# Mutating a minibinder against a bacterial peptidyl-prolyl cis-trans isomerase

Target sequence: MKIFKVLSILSIGLLAVSTQAKNVVLHTNYGEIKIALEQEKAPISSQNFLQYSESGFYNGTIFHRVIDGFMVQAGGFEVDMKQKKANAPIHNEANNGLKNLRGTVAMARTSDPHSATSQFFINTVDNDFLNFSAETARGWGYAVFGNVIEGMDVVDKISQVDTGRSGFHRDVPKQEIIIQSVTVE

Starting binder sequence: MERSRRSKRESFKDMFKRMRRKAYQYPEKGDSKKLLKLLQRLYKKAKGEEDMEEFMKLYMYIFNFGIAQQ

Predicted structure:
């Protein structure tokens, strides 16, 4: 056989391009922060974050804890340091292989490994001591569920604001940094 | 018994004691950046599970990454 018939079919089958909602945009008074979610590796945390985003829970919440050289934390407090009532806590997914690298987004929690609700933080440097090491109270680490794909310059600007005390809270930005709205793409 | 047991550099145990003393000042001083840098250095000195357990106790006491307790 010298020549194969190449003209049989050039139709590329219709790819069902299922563009799942994978990105979340935080619209802040400091600018936009676009986060790509790790829905396959962190399905529980990603879905939890999407539910708070889509319900409008984050609207009017602030970045209430900012430590330059470490991380910026948001998603639990309104402008008067009034804590919002969150949903039930979720299981910690920190054993998913994702590391707390600069630009990653992770769930904040109490000392109980399985206590995360609405609050999240954005790593501004590599924070390897936050990574999973063991399924123990001290080894669980913090569950990465996404990363900033646009607006890391906004995150860095937030990280550099002046901070002070607000009641018992420390590292509170002196100028309010407000999540005005959240869109899911 | 010879007193030549001086650490070559600051040991994890000595640095941990110093960090614990600084933790008492955290409510008054509020210098999270200095404490964080010292915690990162303490982490690099930790050897084995015992040191890591002590490190994580101190870290969780100082920073509390969850919903803040008032």
């Amino acid at each position: 056989m010298k020549i194969f018939k190449v003209l049989s079919i050039l139709s590329i089958g219709l790819l069902a391009v299922s563009t799942q909602a994978k990105n979340v945009v935080l619209h802040t008074n400091y600018g936009e922060i676009k986060i790509a979610l790790e829905q396959e590796k962190a399905p529980i945390s990603s879905q939890n974050f999407l539910q708070y985003s889509e319900s409008g829970f984050y609207n009017g919440t602030i970045f209430h804890r900012v430590i330059d050289g470490f991380m910026v934390q948001a998603g639990g407090f309104e402008v008067d340091m009034k804590q919002k009532k969150a949903n039930a806590p979720i299981h910690n997914e920190a054993n998913n292989g994702l590391k707390n690298l600069r630009g990653t987004v992770a769930m904040a929690r109490t000392s109980d490994p399985h206590s995360a609700t609405s609050q999240f933080f954005i790593n501004t440097v590599d924070n390897d001591f936050l990574n999973f090491s063991a399924e123990t109270a001290r080894g669980w680490g913090y569950a990465v569920f996404g990363n900033v794909i646009e607006g890391m310059d906004v995150v860095d600007k937030i990280s550099q604001v002046d901070t002070g005390r607000s009641g018992f809270h420390r590292d509170v930005p002196k100028q309010e940094i407000i999540i005005q709205s959240v869109t899911v793409e | 018994m010879e007193r030549s047991r001086r650490s070559k550099r600051e040991s994890f145990k000595d640095m941990f004691k110093r960090m614990r003393r600084k933790a008492y000042q955290y409510p008054e001083k509020g210098d999270s950046k200095k404490l964080l840098k010292l915690l990162q250095r303490l982490y690099k000195k930790a050897k084995g599970e015992e040191d890591m357990e002590e490190f994580m106790k101190l870290y969780m006491y100082i920073f509390n990454f969850g919903i803040a307790q008032q």

The 70-residue binder began with its second and third helices against a hydrophobic patch on the isomerase, including I67, F70, F129 and L130. Charged target residues surrounded it, among them R65, D68, R138, R165, R170 and D171. No binding was measured; all structures and outcomes here are computational predictions.

Each variant was made from the parent sequence, meaning the best design so far, and only improvements were carried forward.

## Helix 2 and the residues leading into it

The binder was altered by K29M and Q40E, and its predicted grip loosened. Binder K29, in the loop before helix 2, had grazed target R170, while Q40 had grazed target N127 and F129. The variant could not be placed reliably, so a cost for putting negative charge beside that aromatic ring is only a guess.

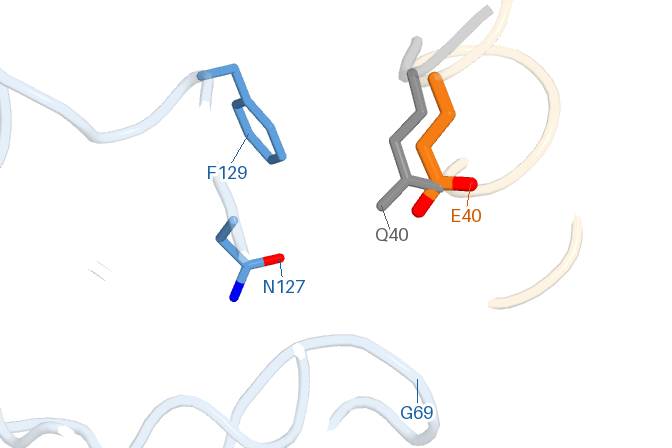
Binder Q40E near target G69, N127 and F129, with the old side chain gray, the new one orange and target residues blue. Dashes in these pictures mark polar contacts in a single prediction; the discussion ignores those that don't recur across predictions.

Relative to the parent sequence, E28R with Q40V left the predicted association about the same. At the end of helix 1, arginine still only brushed target R165, and valine only brushed target F129. Such marginal contact may explain why even a charge reversal was tolerated.

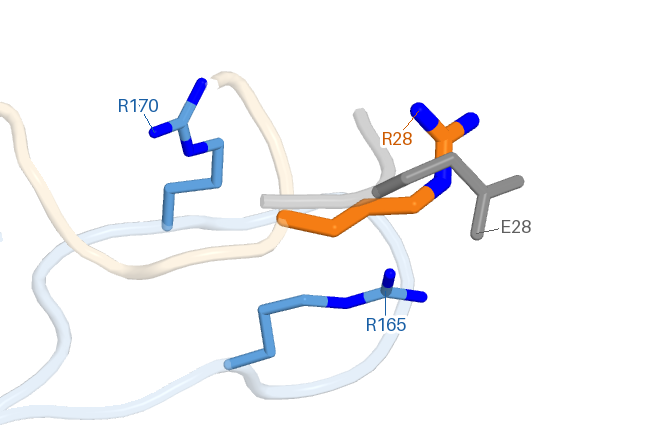
Binder E28R near target R165 and R170.

Once S32N and Q70D were made, the modelled interaction was undermined. Binder S32 in helix 2 had rested against target I67 and hydrogen-bonded to D171, whereas the binder's terminal Q70 hardly reached target F168. Crowding at the serine's position is plausible, but there was no dependable pose to check.

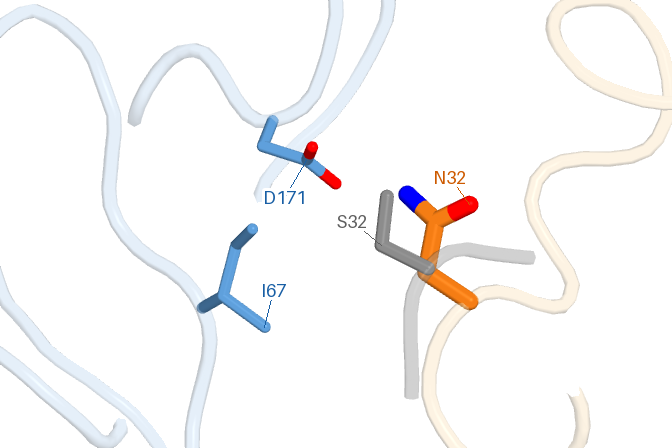
Binder S32N, laid onto the earlier design's pose, near target I67 and D171.

## Helix 3 and the aromatic patch

Y59F and M60Q altered helix 3, and the predicted grip tightened. Binder F59 kept the tyrosine's contacts with target F129 and L130 and added F70. Binder Q60 traded methionine's packing against target S111 for a hydrogen bond to R138, which binder E53 now also touched. Dropping a hydroxyl may have suited the greasy patch, and adding an amide its polar edge. Both mutations entered the parent sequence.

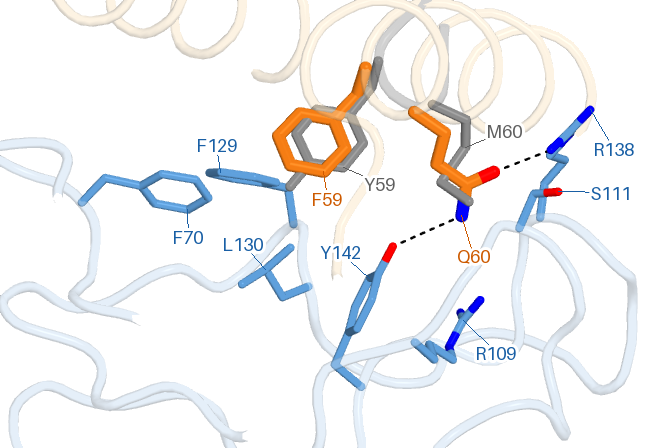
Binder Y59F and M60Q among target F70, S111, F129, L130 and R138.

Against this new parent, F59W with N64D weakened the computed association. Tryptophan met the same target F70, F129 and L130, and aspartate gained a hydrogen bond to target Y142 where asparagine had no stable partner. The contacts did not explain the loss, though ring bulk or the cost of desolvating a charge might.

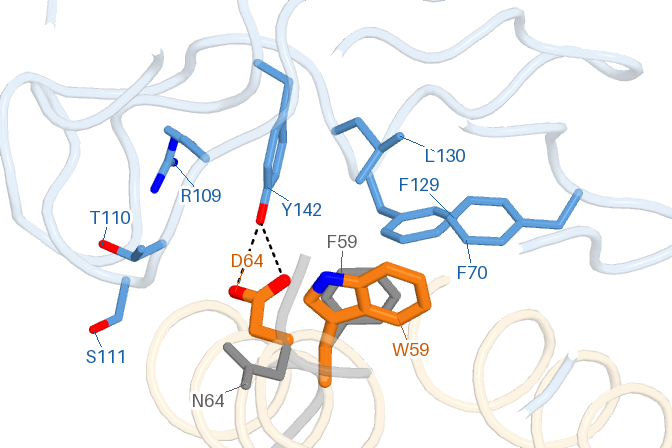
Binder F59W and N64D among target F70, F129, L130 and Y142.

## The arginines at the rim

With P27L and E53R in place, the predicted interaction suffered. Binder P27 in helix 1 had only skimmed the target, while leucine packed against target R170 and made a backbone hydrogen bond to it. However, binder Y26 lost its own backbone bond there, and position 53 in helix 3 largely withdrew from target R138, perhaps through charge repulsion. New contacts from binder Q60, N64 and I67 did not compensate.

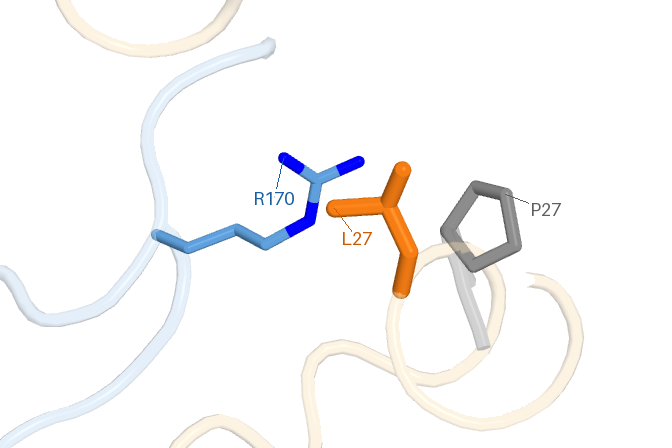
Binder P27L beside target R170.

The binder was next changed by E28R and K29F, which kept its expected grip much as it was. Binder R28 turned a light touch on target R165 into a backbone hydrogen bond, and F29 grazed target R170 where lysine had no lasting contact. These additions at the rim brought no net benefit.

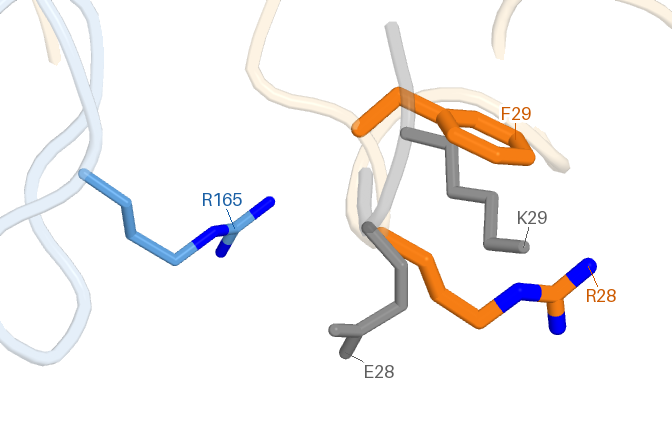
Binder E28R and K29F near target R165.

## The hydrophobic centre and its border

Compared with the parent sequence, L36T plus F55W weakened the modelled association. Binder position 36 in helix 2 still lay against target F70, and position 55 in helix 3 against target F129, so the contacts gave no clear cause. Threonine may have been too small and polar, or tryptophan too large.

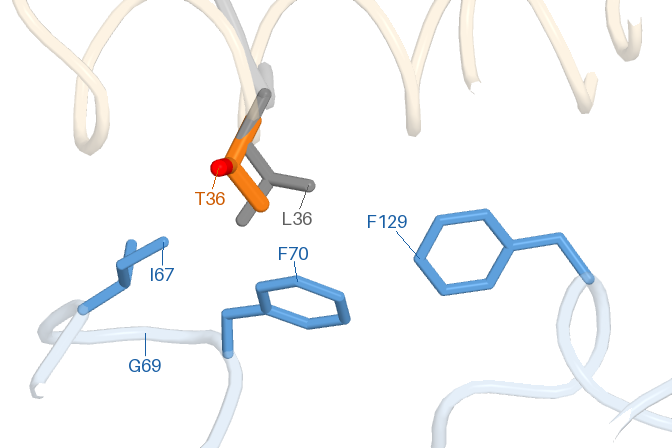
Binder L36T near target I67, G69, F70 and F129.

Once R9K and F65K were introduced, the predicted interaction was undermined. Binder loop position 9 had no persistent contact either way. In helix 3, F65 had brushed target R65, and lysine lost even that, although binder N64 gained a hydrogen bond to target Y142. A positive charge may have been unwelcome near the target's arginines.

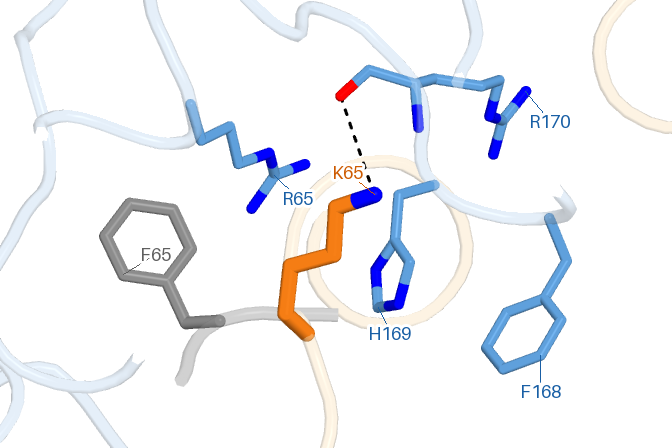
Binder F65K, with the old binder laid onto the new pose, near target R65, F168, H169 and R170.

F63M and F65L altered helix 3 and loosened the computed grip. Binder F63 had packed against target I67 and made a backbone hydrogen bond to R65; methionine did neither, and binder L65 merely grazed target R170. Binder F59 also lost target F70. That erosion of central packing seemingly outweighed gains elsewhere, including a salt bridge from binder E53 to target R138.

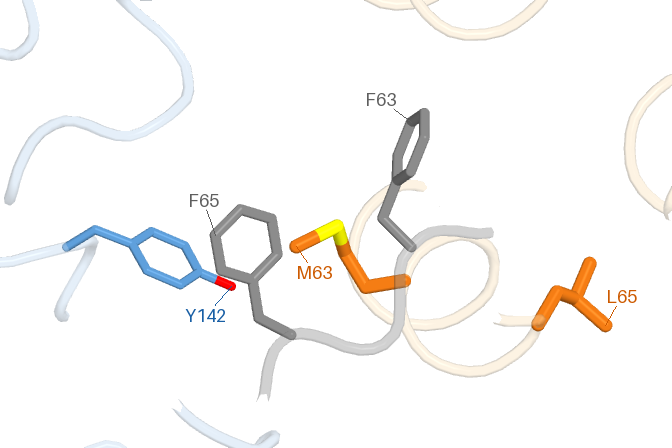
Binder F63M and F65L, with the old binder laid onto the new pose, shown with target Y142.

Relative to the parent sequence, L36I with A68G strengthened the predicted association. Isoleucine kept leucine's contact with target F70. In the binder's tail, glycine came lightly against target R65, F77 and Q119, where alanine had no regular partner. The branched side chain may have fitted better, or the more flexible tail may have settled closer. Both mutations were carried forward.

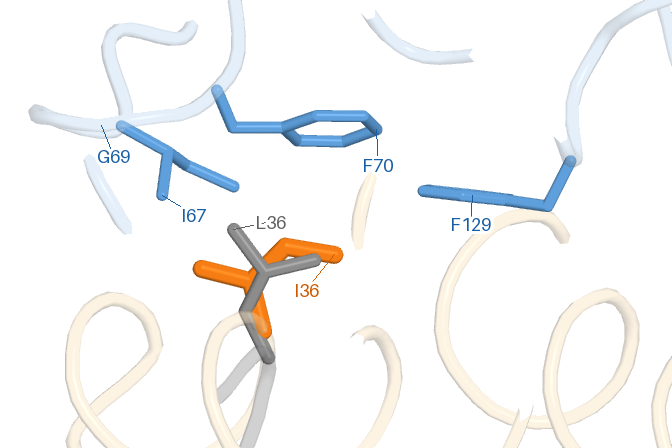
Binder L36I near target I67, G69, F70 and F129.

## The tail and the polar edges

After N64Q and Q69H, the modelled interaction was essentially preserved. Binder position 64 exchanged faint contacts with target R109 and T110 for one with R65, and tail position 69 stopped packing against target T110. That packing appeared dispensable.

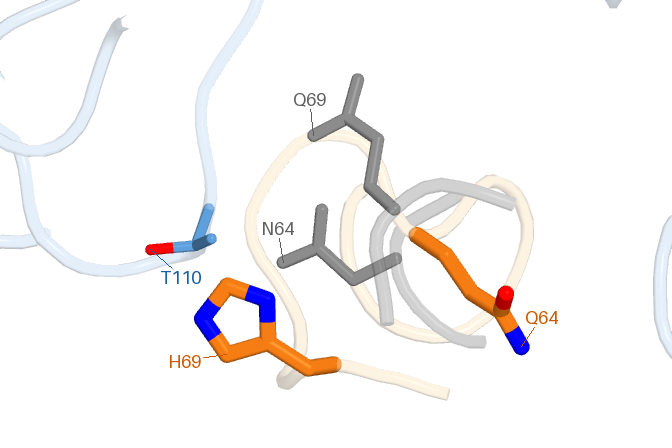
Binder N64Q and Q69H, with the old binder laid onto the new pose, near target T110.

The binder was altered by G30Y and K33H, and its predicted grip stayed about level. In helix 2, histidine replaced lysine's salt bridge to target D68 with a hydrogen bond to that residue's backbone, while still packing there. Loop position 30 lost its slight touch on target R170, and binder P27 its backbone bond to target R165. The salt bridge therefore looked replaceable.

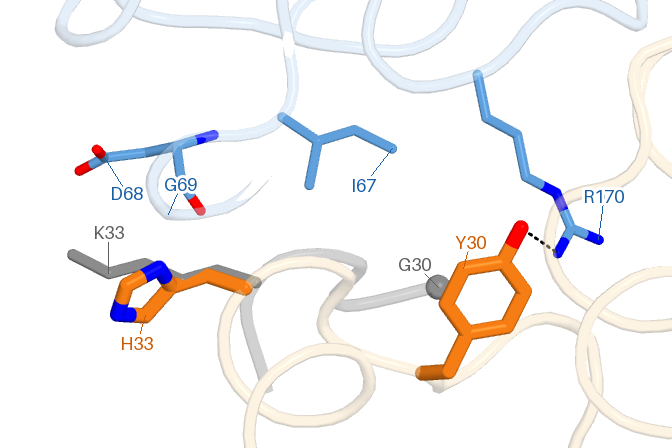
Binder G30Y and K33H near target I67, D68, G69 and R170.

Set against the parent sequence, N64F with Q69N made little difference to the computed association. Binder F64 found no stable partner in place of asparagine's glancing contacts, and position 69 moved from target T110 to Q119. An aromatic ring with nothing to cover apparently offered little.

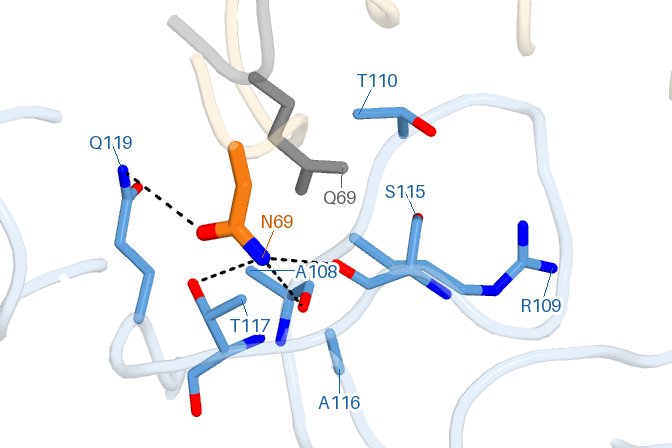
Binder Q69N near target A108, R109, T110 and Q119.

Once I67F and Q69S were made, the expected interaction remained comparable. At the end of helix 3, binder I67 had leaned on target R65, whereas phenylalanine only skimmed target Q73, R109 and T110. Serine gave up target T110 and just reached Q83. Neither original contact seemed essential.

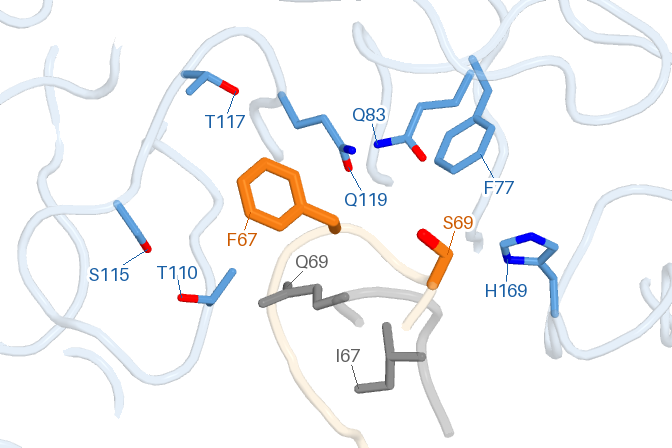
Binder I67F and Q69S, with the old binder laid onto the new pose, near target F77, Q83, T110 and Q119.

## Around target F70 and R65

I36L and F59Y returned two positions to their starting residues, and the predicted grip loosened sharply. Both still met target F70, and Y59 kept target F129 and L130 but lacked phenylalanine's contact with Y142. That modest difference hardly explained so large a drop. Since binder Q60 and G68 remained, the result suggested that I36, F59 or both mattered in their own right.

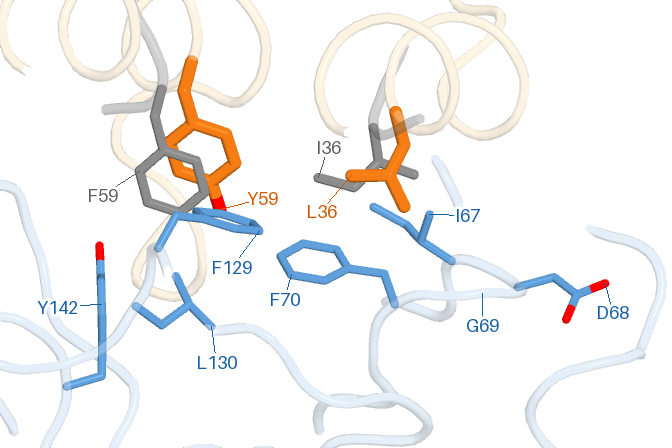
Binder I36L and F59Y among target I67, F70, F129, L130 and Y142.

Relative to the parent sequence, I36H with F63L greatly weakened the modelled association. Binder I36 and F63 had covered target F70 and I67 respectively, and no trustworthy pose emerged after the swap. A polar imidazole probably suited the hydrophobic patch poorly, though the leucine could also have contributed.

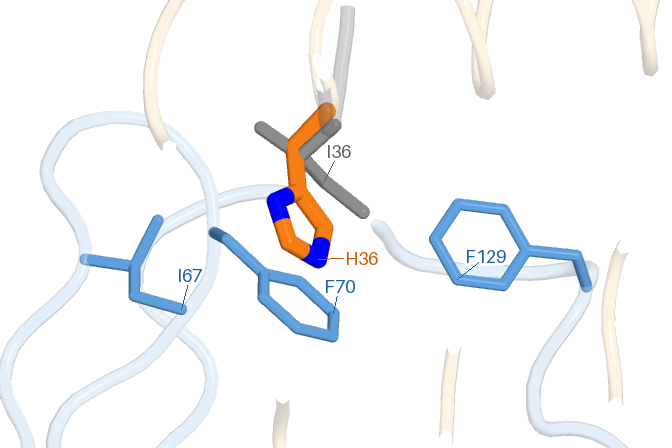
Binder I36H near target I67, F70 and F129.

Once F63Q and I67M were made, the predicted interaction was strengthened, and the pose shifted. Binder Q63 gave up phenylalanine's packing against target I67, instead hydrogen-bonding to R65 and resting on F70. Binder position 67 left target R65 to lie against A108, R109, T110 and Q119, with backbone hydrogen bonds to Q83 and Q119.

Elsewhere, binder Y26 gained a hydrogen bond to target R65, binder K29 a backbone bond to target R170, and binder Q40 packing against target F129. Glutamine can accept a hydrogen bond from arginine, and flexible methionine can follow an uneven surface, so together they may have let the binder seat better. Both were kept.

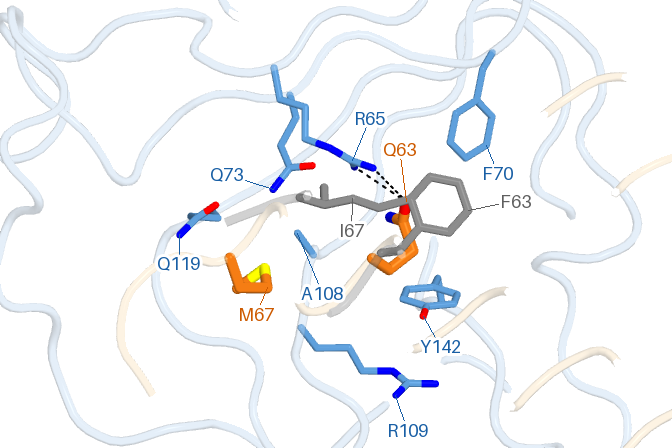
Binder F63Q and I67M, with the old binder laid onto the new pose, among target R65, F70, A108, R109 and Q119.

## The whole interface

The best design carried L36I, Y59F, M60Q, F63Q, I67M and A68G. It was predicted to bind far better than the start, with a confidently modelled interface.

Final binder sequence: MERSRRSKRESFKDMFKRMRRKAYQYPEKGDSKKLIKLLQRLYKKAKGEEDMEEFMKLFQYIQNFGMGQQ

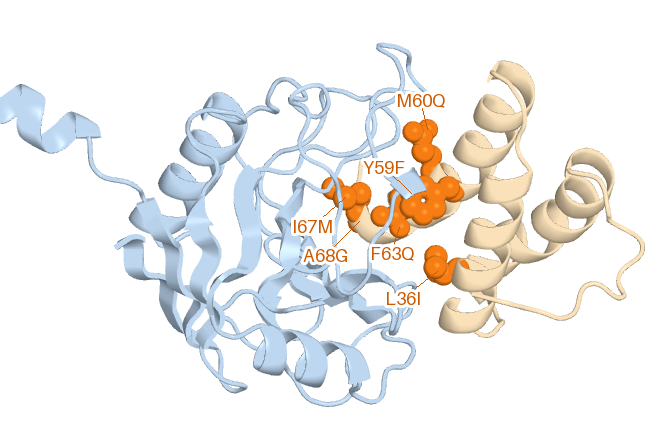
The final complex, with the target pale blue, the binder pale orange and side chains that differ from the start as orange spheres.

The predictions favored a closely fitted hydrophobic centre: binder I36 against target F70, and binder F59 against target F70, F129, L130 and Y142, with binder Y43 and F55 also covering F129. At its border they favored neutral hydrogen-bonding side chains facing arginines, namely binder Q60 at target R138 and binder Q63 at target R65. Toward the tail, they favored a flexible methionine at binder position 67, along target A108 to T110, followed by glycine. Binder Y26 and S32 tied down target R170 and D171, while binder F65 lay against target F168 to R170.

They disfavored variants with polar residues at binder position 36, larger rings at 59, asparagine at 32, or positive charge at 53 or 65. Because mutations came in pairs, these preferences are inferences about each position. Extra hydrogen bonds alone were no guarantee of improvement, and the predictions favored adding polar contacts while keeping the hydrophobic patch well covered.